# Mutations in a minibinder against a Burkholderiales porin domain

The target is a porin domain-containing protein from Burkholderiales, possibly a single domain of it.

Target sequence: MGGARNSSEFSYKTPDFGGLSAKLGYIMKADNGGNAKWDLNVIYANGPIAAGLSANKAKGQKVGYALGGKYNFGNFAVAASYSDNHKVRRGFSIGGTANFGAASVTLDLTRDTKNLAGKKYTNGLLEGKYALSKRTFMYAAYLRHDGNNNYGLGVRHNF

Starting binder sequence: QAIYFYIVGGSDPDIQRMRAFMQLRFEADDDDDDDDDDDADEFRARFLARQLLLGDVDVADVLQ

Computed backbone of the complex, before any changes:
Amino acid sequence: MGGARNSSEFSYKTPDFGGLSAKLGYIMKADNGGNAKWDLNVIYANGPIAAGLSANKAKGQKVGYALGGKYNFGNFAVAASYSDNHKVRRGFSIGGTANFGAASVTLDLTRDTKNLAGKKYTNGLLEGKYALSKRTFMYAAYLRHDGNNNYGLGVRHNF
Amino acid sequence: QAIYFYIVGGSDPDIQRMRAFMQLRFEADDDDDDDDDDDADEFRARFLARQLLLGDVDVADVLQ
Repeated sequence: MGGARNSSEFSYKTPDFGGLSAKLGYIMKADNGGNAKWDLNVIYANGPIAAGLSANKAKGQKVGYALGGKYNFGNFAVAASYSDNHKVRRGFSIGGTANFGAASVTLDLTRDTKNLAGKKYTNGLLEGKYALSKRTFMYAAYLRHDGNNNYGLGVRHNF
Repeated sequence: QAIYFYIVGGSDPDIQRMRAFMQLRFEADDDDDDDDDDDADEFRARFLARQLLLGDVDVADVLQ
């Protein structure tokens, strides 16, 4: 949600310690009428394994959180996660990424176990990345979310 | 030290979600000279993407 740039936001990020890092953020009650909100993100990454924990809570809101992990077999990685969005929507995900030289393909799928706003969906995101050079990359993405089809195409150039 | 150009299409609610996915991808690829940092950045981006893929507007607020 857009607002004045002068809203007060504080964050602290730890150094990487043995693969573990954490970021704690706090947004003060905003000048634009929002409630104060804290968030926490913890990432562990070491060797073929990564894991994460995300949590956030605003005043008057149940906590929202996610937990996930990844294992990298080399040119192929698999992942899973579980999310609870403030007791309004919950679900789990399975994901995978495969690398083929200059190309990579990622597929993420989620399934709702609870959705107070409507029916339970199975959603998906399919991404492709292709390196045209060491500095130029092309991207394509297809999203199926809550019954809607969406797409993206992009390019990035590094200087 | 990069430039991005992208287009997105779909229904209006999901166009903003699609835009967030593109931004996450670009941010994950932003600094690419360290192997260990690249793995952590990629995991972070995918972890957030899966939360957003399940999610609603609340998950998108983490991307501010």

All structures and binding effects are computational predictions, not experimental measurements.

Step 1. F43L shortens a side chain in binder helix 2 that lies against target I43, A50–G52 and G68–K70. The binder is predicted to end up binding far worse. No reliable pose emerges. The glycines and alanines here leave a shallow surface, which a flat ring probably covers better than leucine does.

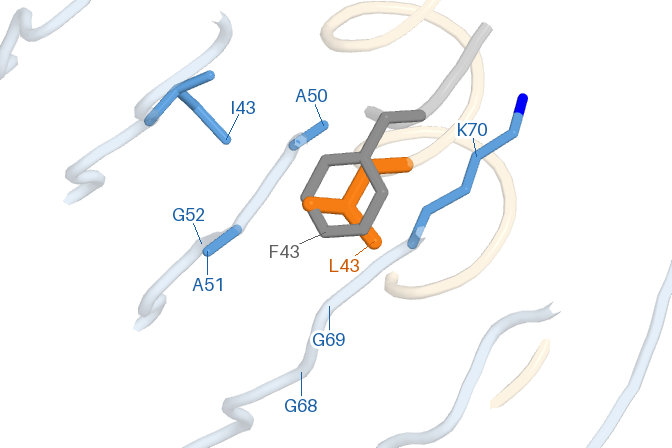
F43L near target I43, A50–G52 and G68–K70, with the old side chain in gray, the new one in orange and target residues in blue. These views use one predicted model apiece and draw its polar contacts as dashes; only those that persist from model to model count as bonds in the text.

Step 2. F5M alters a binder strand residue whose backbone hydrogen-bonds to target V155, and D61Y removes a helix 3 salt bridge to target K37. The variant is predicted to be about as effective as the current lead, still the starting design. M5 keeps the backbone bond and Y61 rests against target E9, so neither old side chain appears essential. Neither mutation is retained.

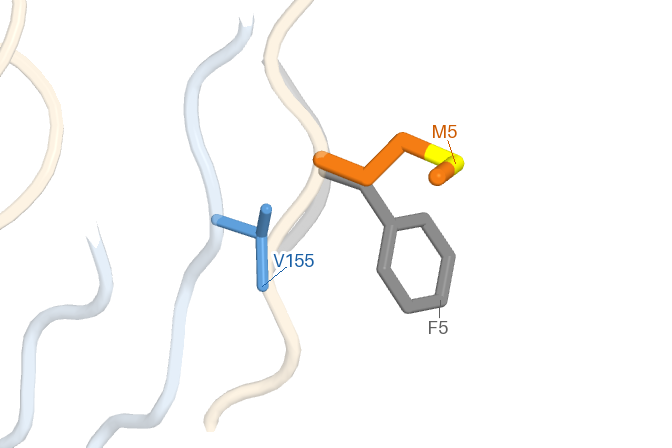
F5M beside target V155.

Step 3. D14Y replaces a binder loop aspartate that hydrogen-bonds to target H145 and N148. It is expected to weaken the complex greatly. The variant has no dependable placement on the target, possibly because a bulky ring cannot take the place of a short, polar side chain here.

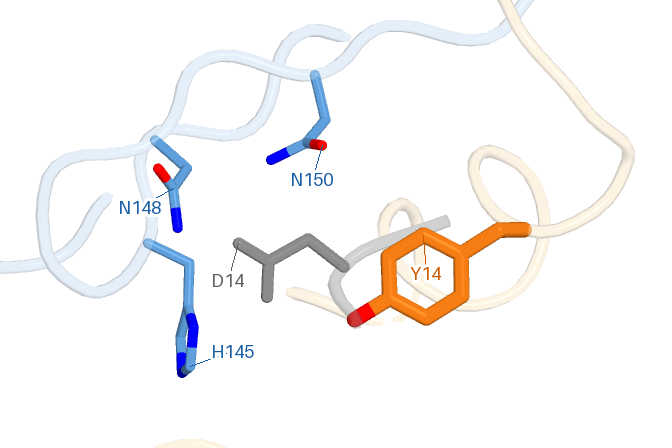
D14Y laid onto the earlier design's pose, near target H145, N148 and N150.

Step 4. S11T adds a methyl group to a binder loop residue with a backbone hydrogen bond to target N150. The variant probably binds about equally, according to the prediction. T11 keeps that bond and also touches target N148, suggesting room for a slightly larger residue. The current lead is unchanged.

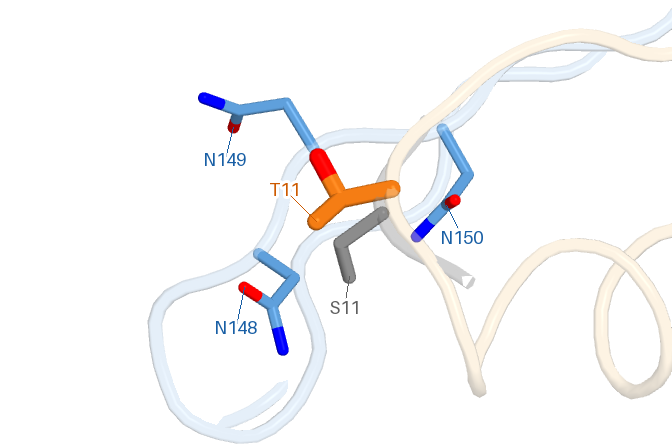
S11T beside target N148, N149 and N150.

Step 5. F47V removes a ring in binder helix 2 that covers target G52–S54 and A66–G68. The binder ends up with worse predicted binding. V47 makes no lasting target contact, and binder R46 loses its salt bridge to target E127. Valine is probably too short to reach this glycine-rich surface.

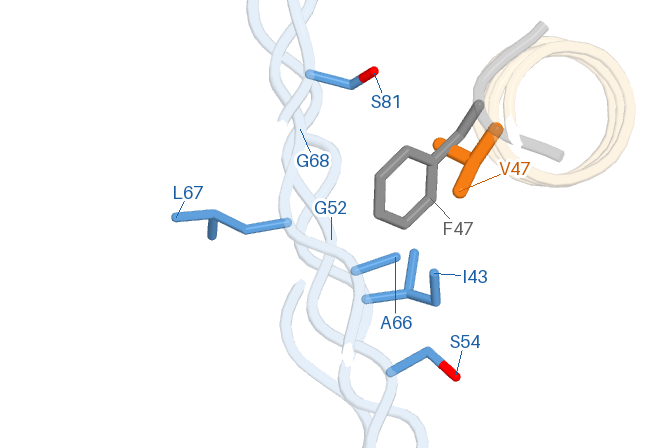
F47V near target G52, S54 and A66–G68.

Step 6. I3Y changes a binder strand residue that pairs with the backbone of target H157 and rests against target F159. The variant is computed to bind as well as the current lead, which stays in place. Y3 makes the same contacts, consistent with a site that accepts either aliphatic or aromatic bulk.

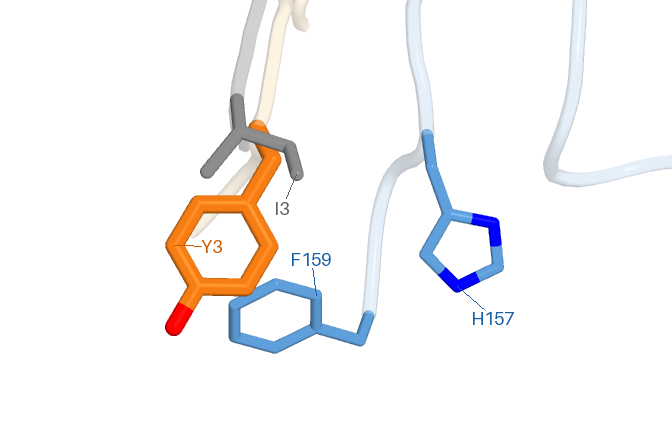
I3Y beside target H157 and F159.

Step 7. I7A trims a binder strand residue that meets target L153 through both a backbone hydrogen bond and its side chain. F47Q puts a polar group in place of the ring over target G52–S54 and A66–G68. The pair is expected to weaken the complex severely. No trustworthy pose results. Both mutations remove hydrophobic surface, and their effects cannot be separated.

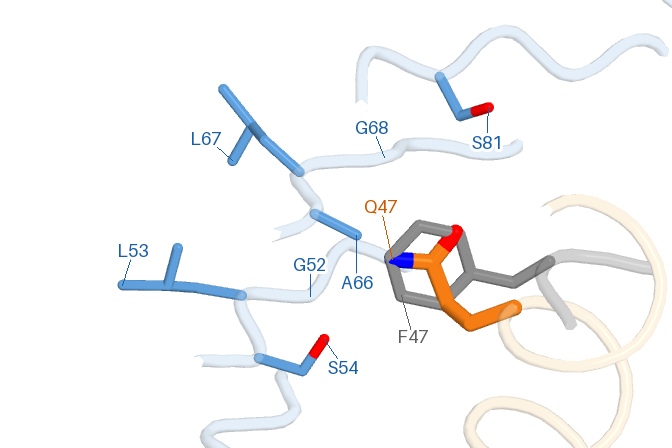
F47Q near target G52–S54 and A66–G68.

Step 8. I7N and F47L alter the same binder positions, which contact target L153 and the patch around target G52 and G68, respectively. This variant probably binds far worse, the prediction indicates. Its position on the target is uncertain. Keeping position 47 hydrophobic is evidently not enough alongside a polar residue at 7, although either mutation could be responsible.

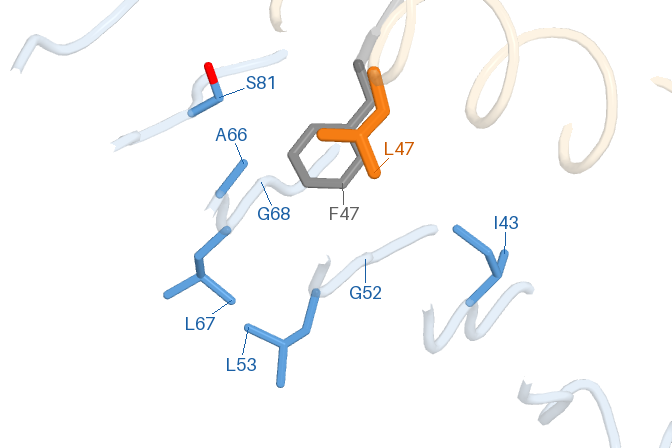
F47L near target G52, L53 and A66–G68.

Step 9. R25L replaces an arginine in binder helix 1 that forms a salt bridge with target E127 and touches target Y139. The binder is predicted to bind better, and the variant becomes the current lead. L25 lies against E127, while binder D12 gains a backbone hydrogen bond to target N150. Leucine may suit the hydrophobic surroundings, near target L125 and A141, better than a charge that is costly to bury. E127 also still has a salt-bridge partner in binder R46.

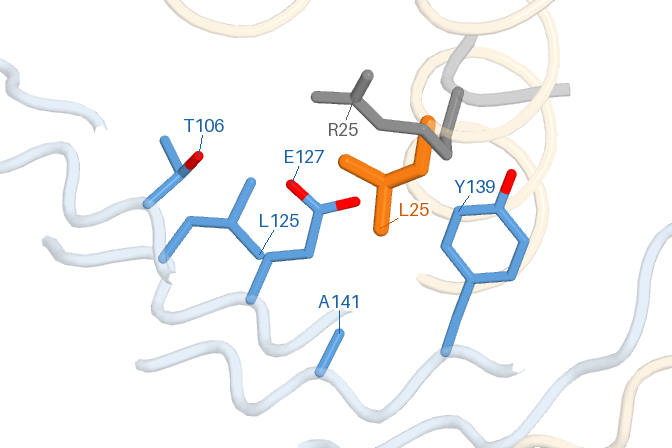
R25L near target L125, E127, Y139 and A141.

Step 10. I7T makes the binder strand residue facing target L153 smaller and more polar. The variant is a weaker predicted binder than the current lead. T7 loses both the side-chain contact and the backbone bond to L153, and only grazes target Y151 and G152. Threonine keeps isoleucine's branching, so the missing hydrophobic bulk is the likely cause.

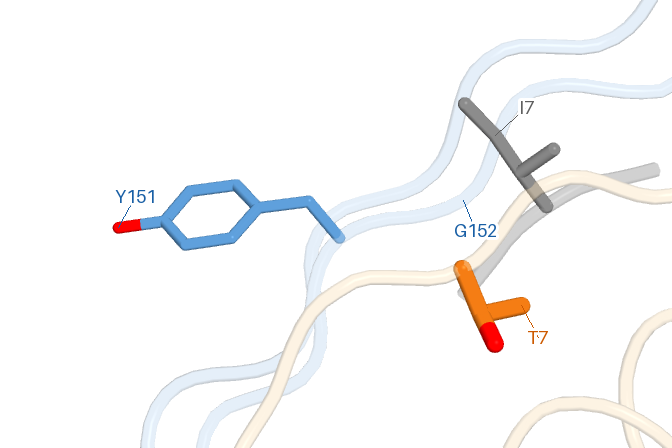
I7T near target Y151 and G152, with the old binder laid onto the new pose.

Step 11. Y6H changes a binder strand residue in marginal contact with target L153 and G154. D56S changes a binder loop residue that hydrogen-bonds to target S83 and touches target N85. Together they are expected to strengthen the complex, and both join R25L in the current lead. H6 and S56 make the same contacts as their predecessors, so the contacts do not explain the gain, and neither mutation can be credited alone.

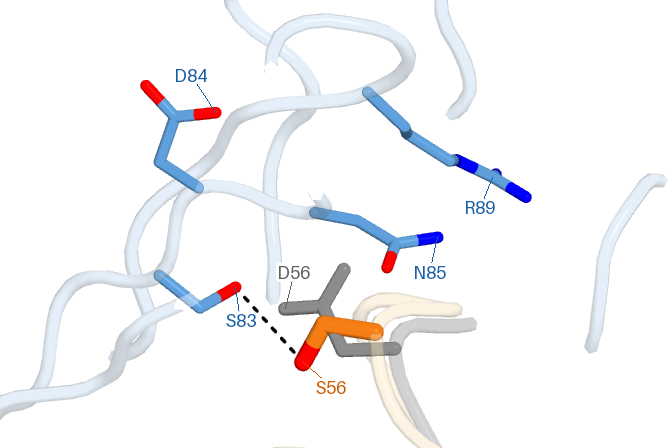
D56S near target S83–N85 and R89.

Step 12. R46Q replaces a binder helix 2 arginine that touches target T106 and forms a salt bridge with target E127. L54D puts a charge where the binder rests on target G91, F92 and T110. The modelled variant probably binds worse and is set aside. Q46 hydrogen-bonds to target K70 and D54 to target S83. These bonds apparently do not make up for the lost salt bridge and hydrophobic cover, though each mutation's share is unknown.

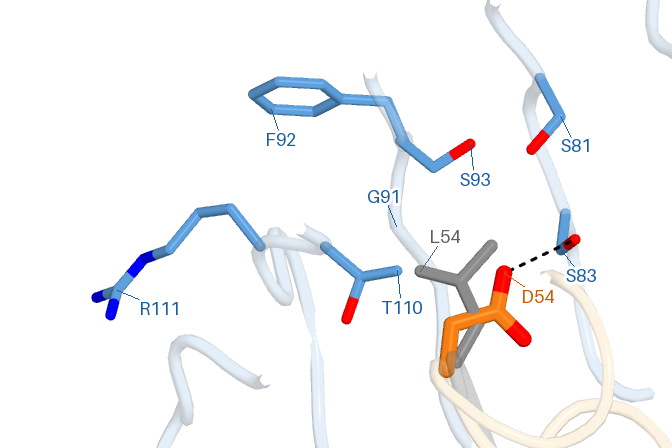
L54D near target S83, G91–S93 and T110.

Step 13. F26M replaces a ring in binder helix 1 that lies on target Y139 and G154, at a position with a backbone hydrogen bond to target R156. Predicted binding ends up worse. M26 keeps these contacts and adds target V155, while binder S11 and D12 lose hydrogen bonds to target N149 and N150. A flexible chain may seat the helix less firmly than a flat ring.

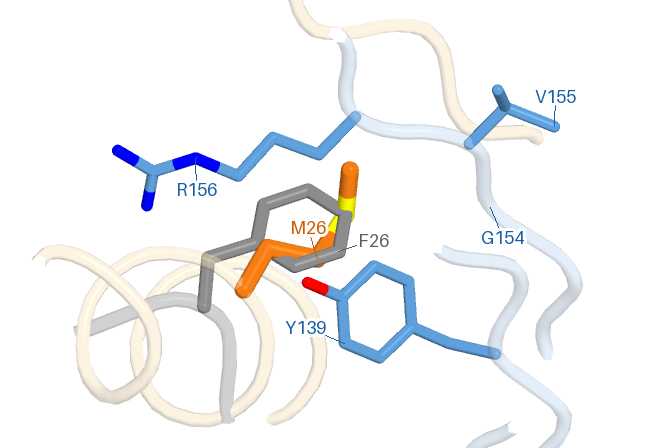
F26M near target Y139 and G154–R156.

Step 14. F5E and I7T change the binder strand residues paired with target V155 and L153, respectively. The variant is computed to be a weaker binder than the current lead. E5 hydrogen-bonds to target Y139, and T7 only brushes target Y151 and G152. The strand slips by one residue, so binder A2 and Y4 now pair with target H157 and V155. The hydrophobic side chains probably help set this alignment, but I7T is unfavorable alone, leaving the role of F5E unclear.

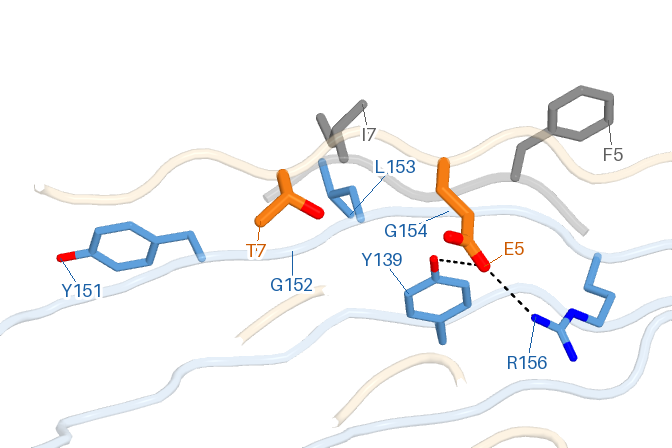
F5E and I7T near target Y139, Y151–G154 and R156, with the old binder laid onto the new pose.

Step 15. F26L replaces the binder ring on target Y139 and G154, and D33E lengthens a binder loop residue with no stable target contact. The pair is expected to weaken the complex. L26 keeps the same partners, E33 makes slight contact with target K134, and binder S11 loses its hydrogen bond to target N148. The result fits the preference for a ring suggested by F26M, although D33E may contribute.

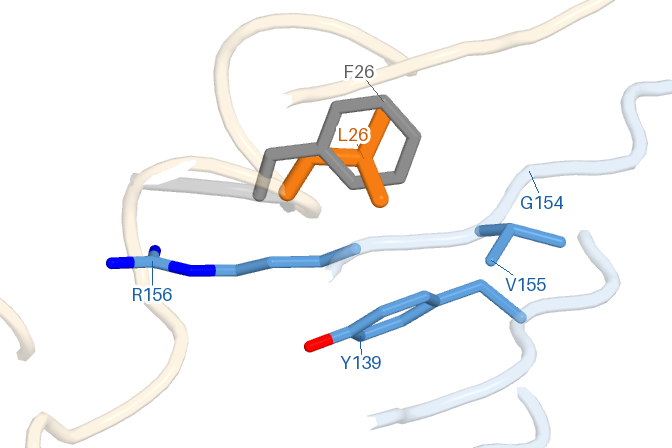
F26L near target Y139 and G154–R156.

Step 16. S11R enlarges a binder loop residue that hydrogen-bonds to target N148 and N149 in the current lead. E27P places proline in binder helix 1, at a position without persistent target contact. By prediction, the variant probably binds worse. R11 keeps only the backbone pairing with N149, and P27 gains a backbone bond to target R156. Loss of the serine hydroxyl, helix distortion by proline, or both could be responsible.

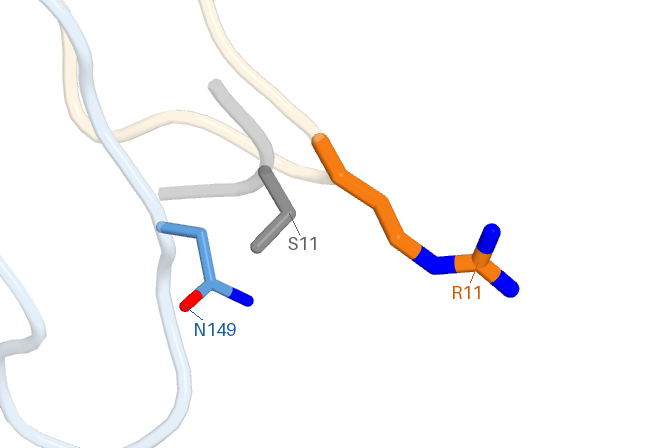
S11R beside target N149, with the old binder laid onto the new pose.

Step 17. E27Y puts an aromatic ring at that same binder position, where glutamate has no regular target partner. The binder ends up binding worse in the prediction. Y27 only skims target Y139 and R156. Binder H6, M22 and L25 gain target contacts, so the contacts offer no clear explanation.

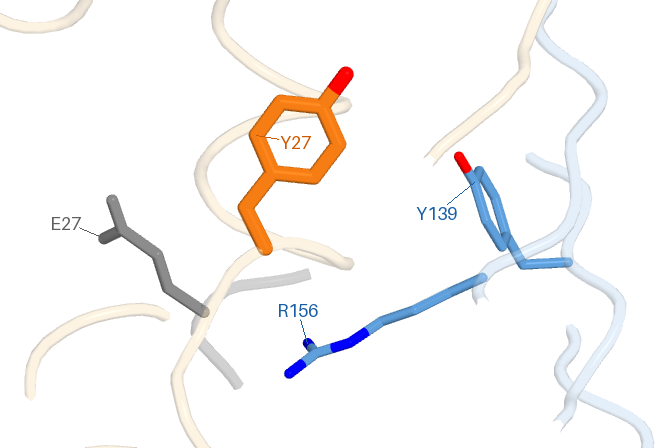
E27Y near target Y139 and R156.

Step 18. G55L adds a side chain to a binder loop glycine whose backbone hydrogen-bonds to target N85. The variant is predicted to be a much weaker binder than the current lead. L55 touches N85 without the hydrogen bond, and binder S11 and D12 lose bonds to target N149 and N150. The turn after helix 2 may need glycine's small size or backbone freedom.

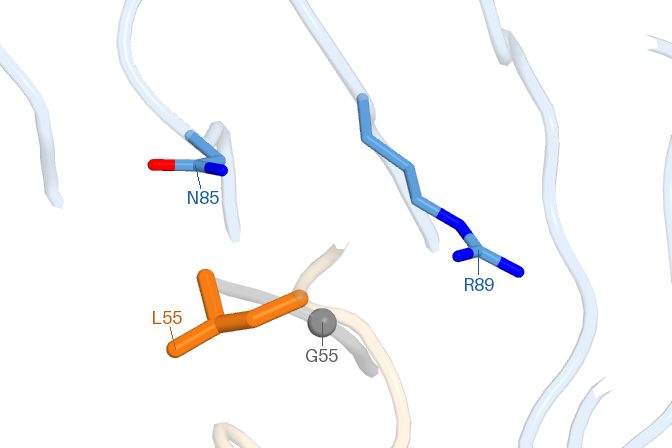
G55L near target N85 and R89.

Step 19. F47M replaces the binder ring that, in the current lead, covers target G52, L53, A66 and L67. It is expected to weaken the complex. M47 reaches target G52 and A66–G68, but binder L54 loses contact with target F92 and binder G55 its bond to target N85. Since both valine and methionine fall short, the ring's broad, flat shape probably matters as well as its hydrophobicity.

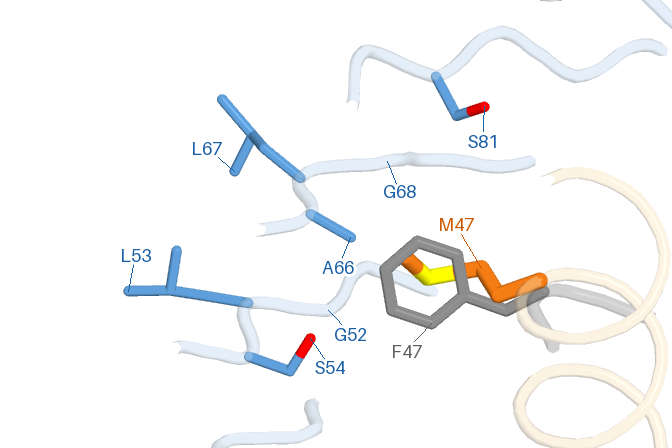
F47M near target G52–S54 and A66–G68.

The best design is the lead from step 11, carrying Y6H, R25L and D56S. It is predicted to bind far better than the starting design, and its interface is modelled with confidence.

Final binder sequence: QAIYFHIVGGSDPDIQRMRAFMQLLFEADDDDDDDDDDDADEFRARFLARQLLLGSVDVADVLQ

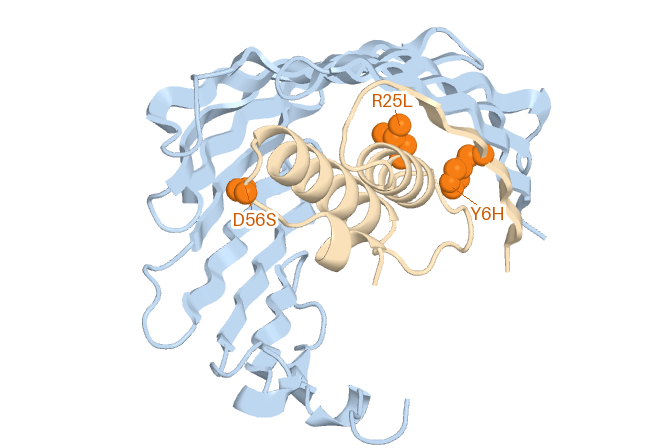
The final complex, with the target in pale blue, the binder in pale orange and side chains that differ from the start as orange spheres.

Against this target, the predictions favor a binder strand that pairs, backbone to backbone, with the target edge from Y151 to F159. Binder position 7 favors a sizeable hydrophobic residue such as isoleucine against target L153, while positions 3 and 5 tolerate other large hydrophobic side chains. In the following loop, the predictions favor small polar residues at binder positions 11 and 14, near target H145 and N148–N150.

On the target's sheet, they favor phenylalanine at binder positions 26, 43 and 47, each covering a glycine-containing patch, and leucine over arginine at 25. They also favor keeping glycine at 55 and, on the evidence of a double mutation, R46 beside target E127 together with the hydrophobic L54. H6 and S56 are supported only as a pair. The changes to avoid are swapping those rings for aliphatic chains, making position 7 small and polar, and adding bulk at 14, 27 or 55.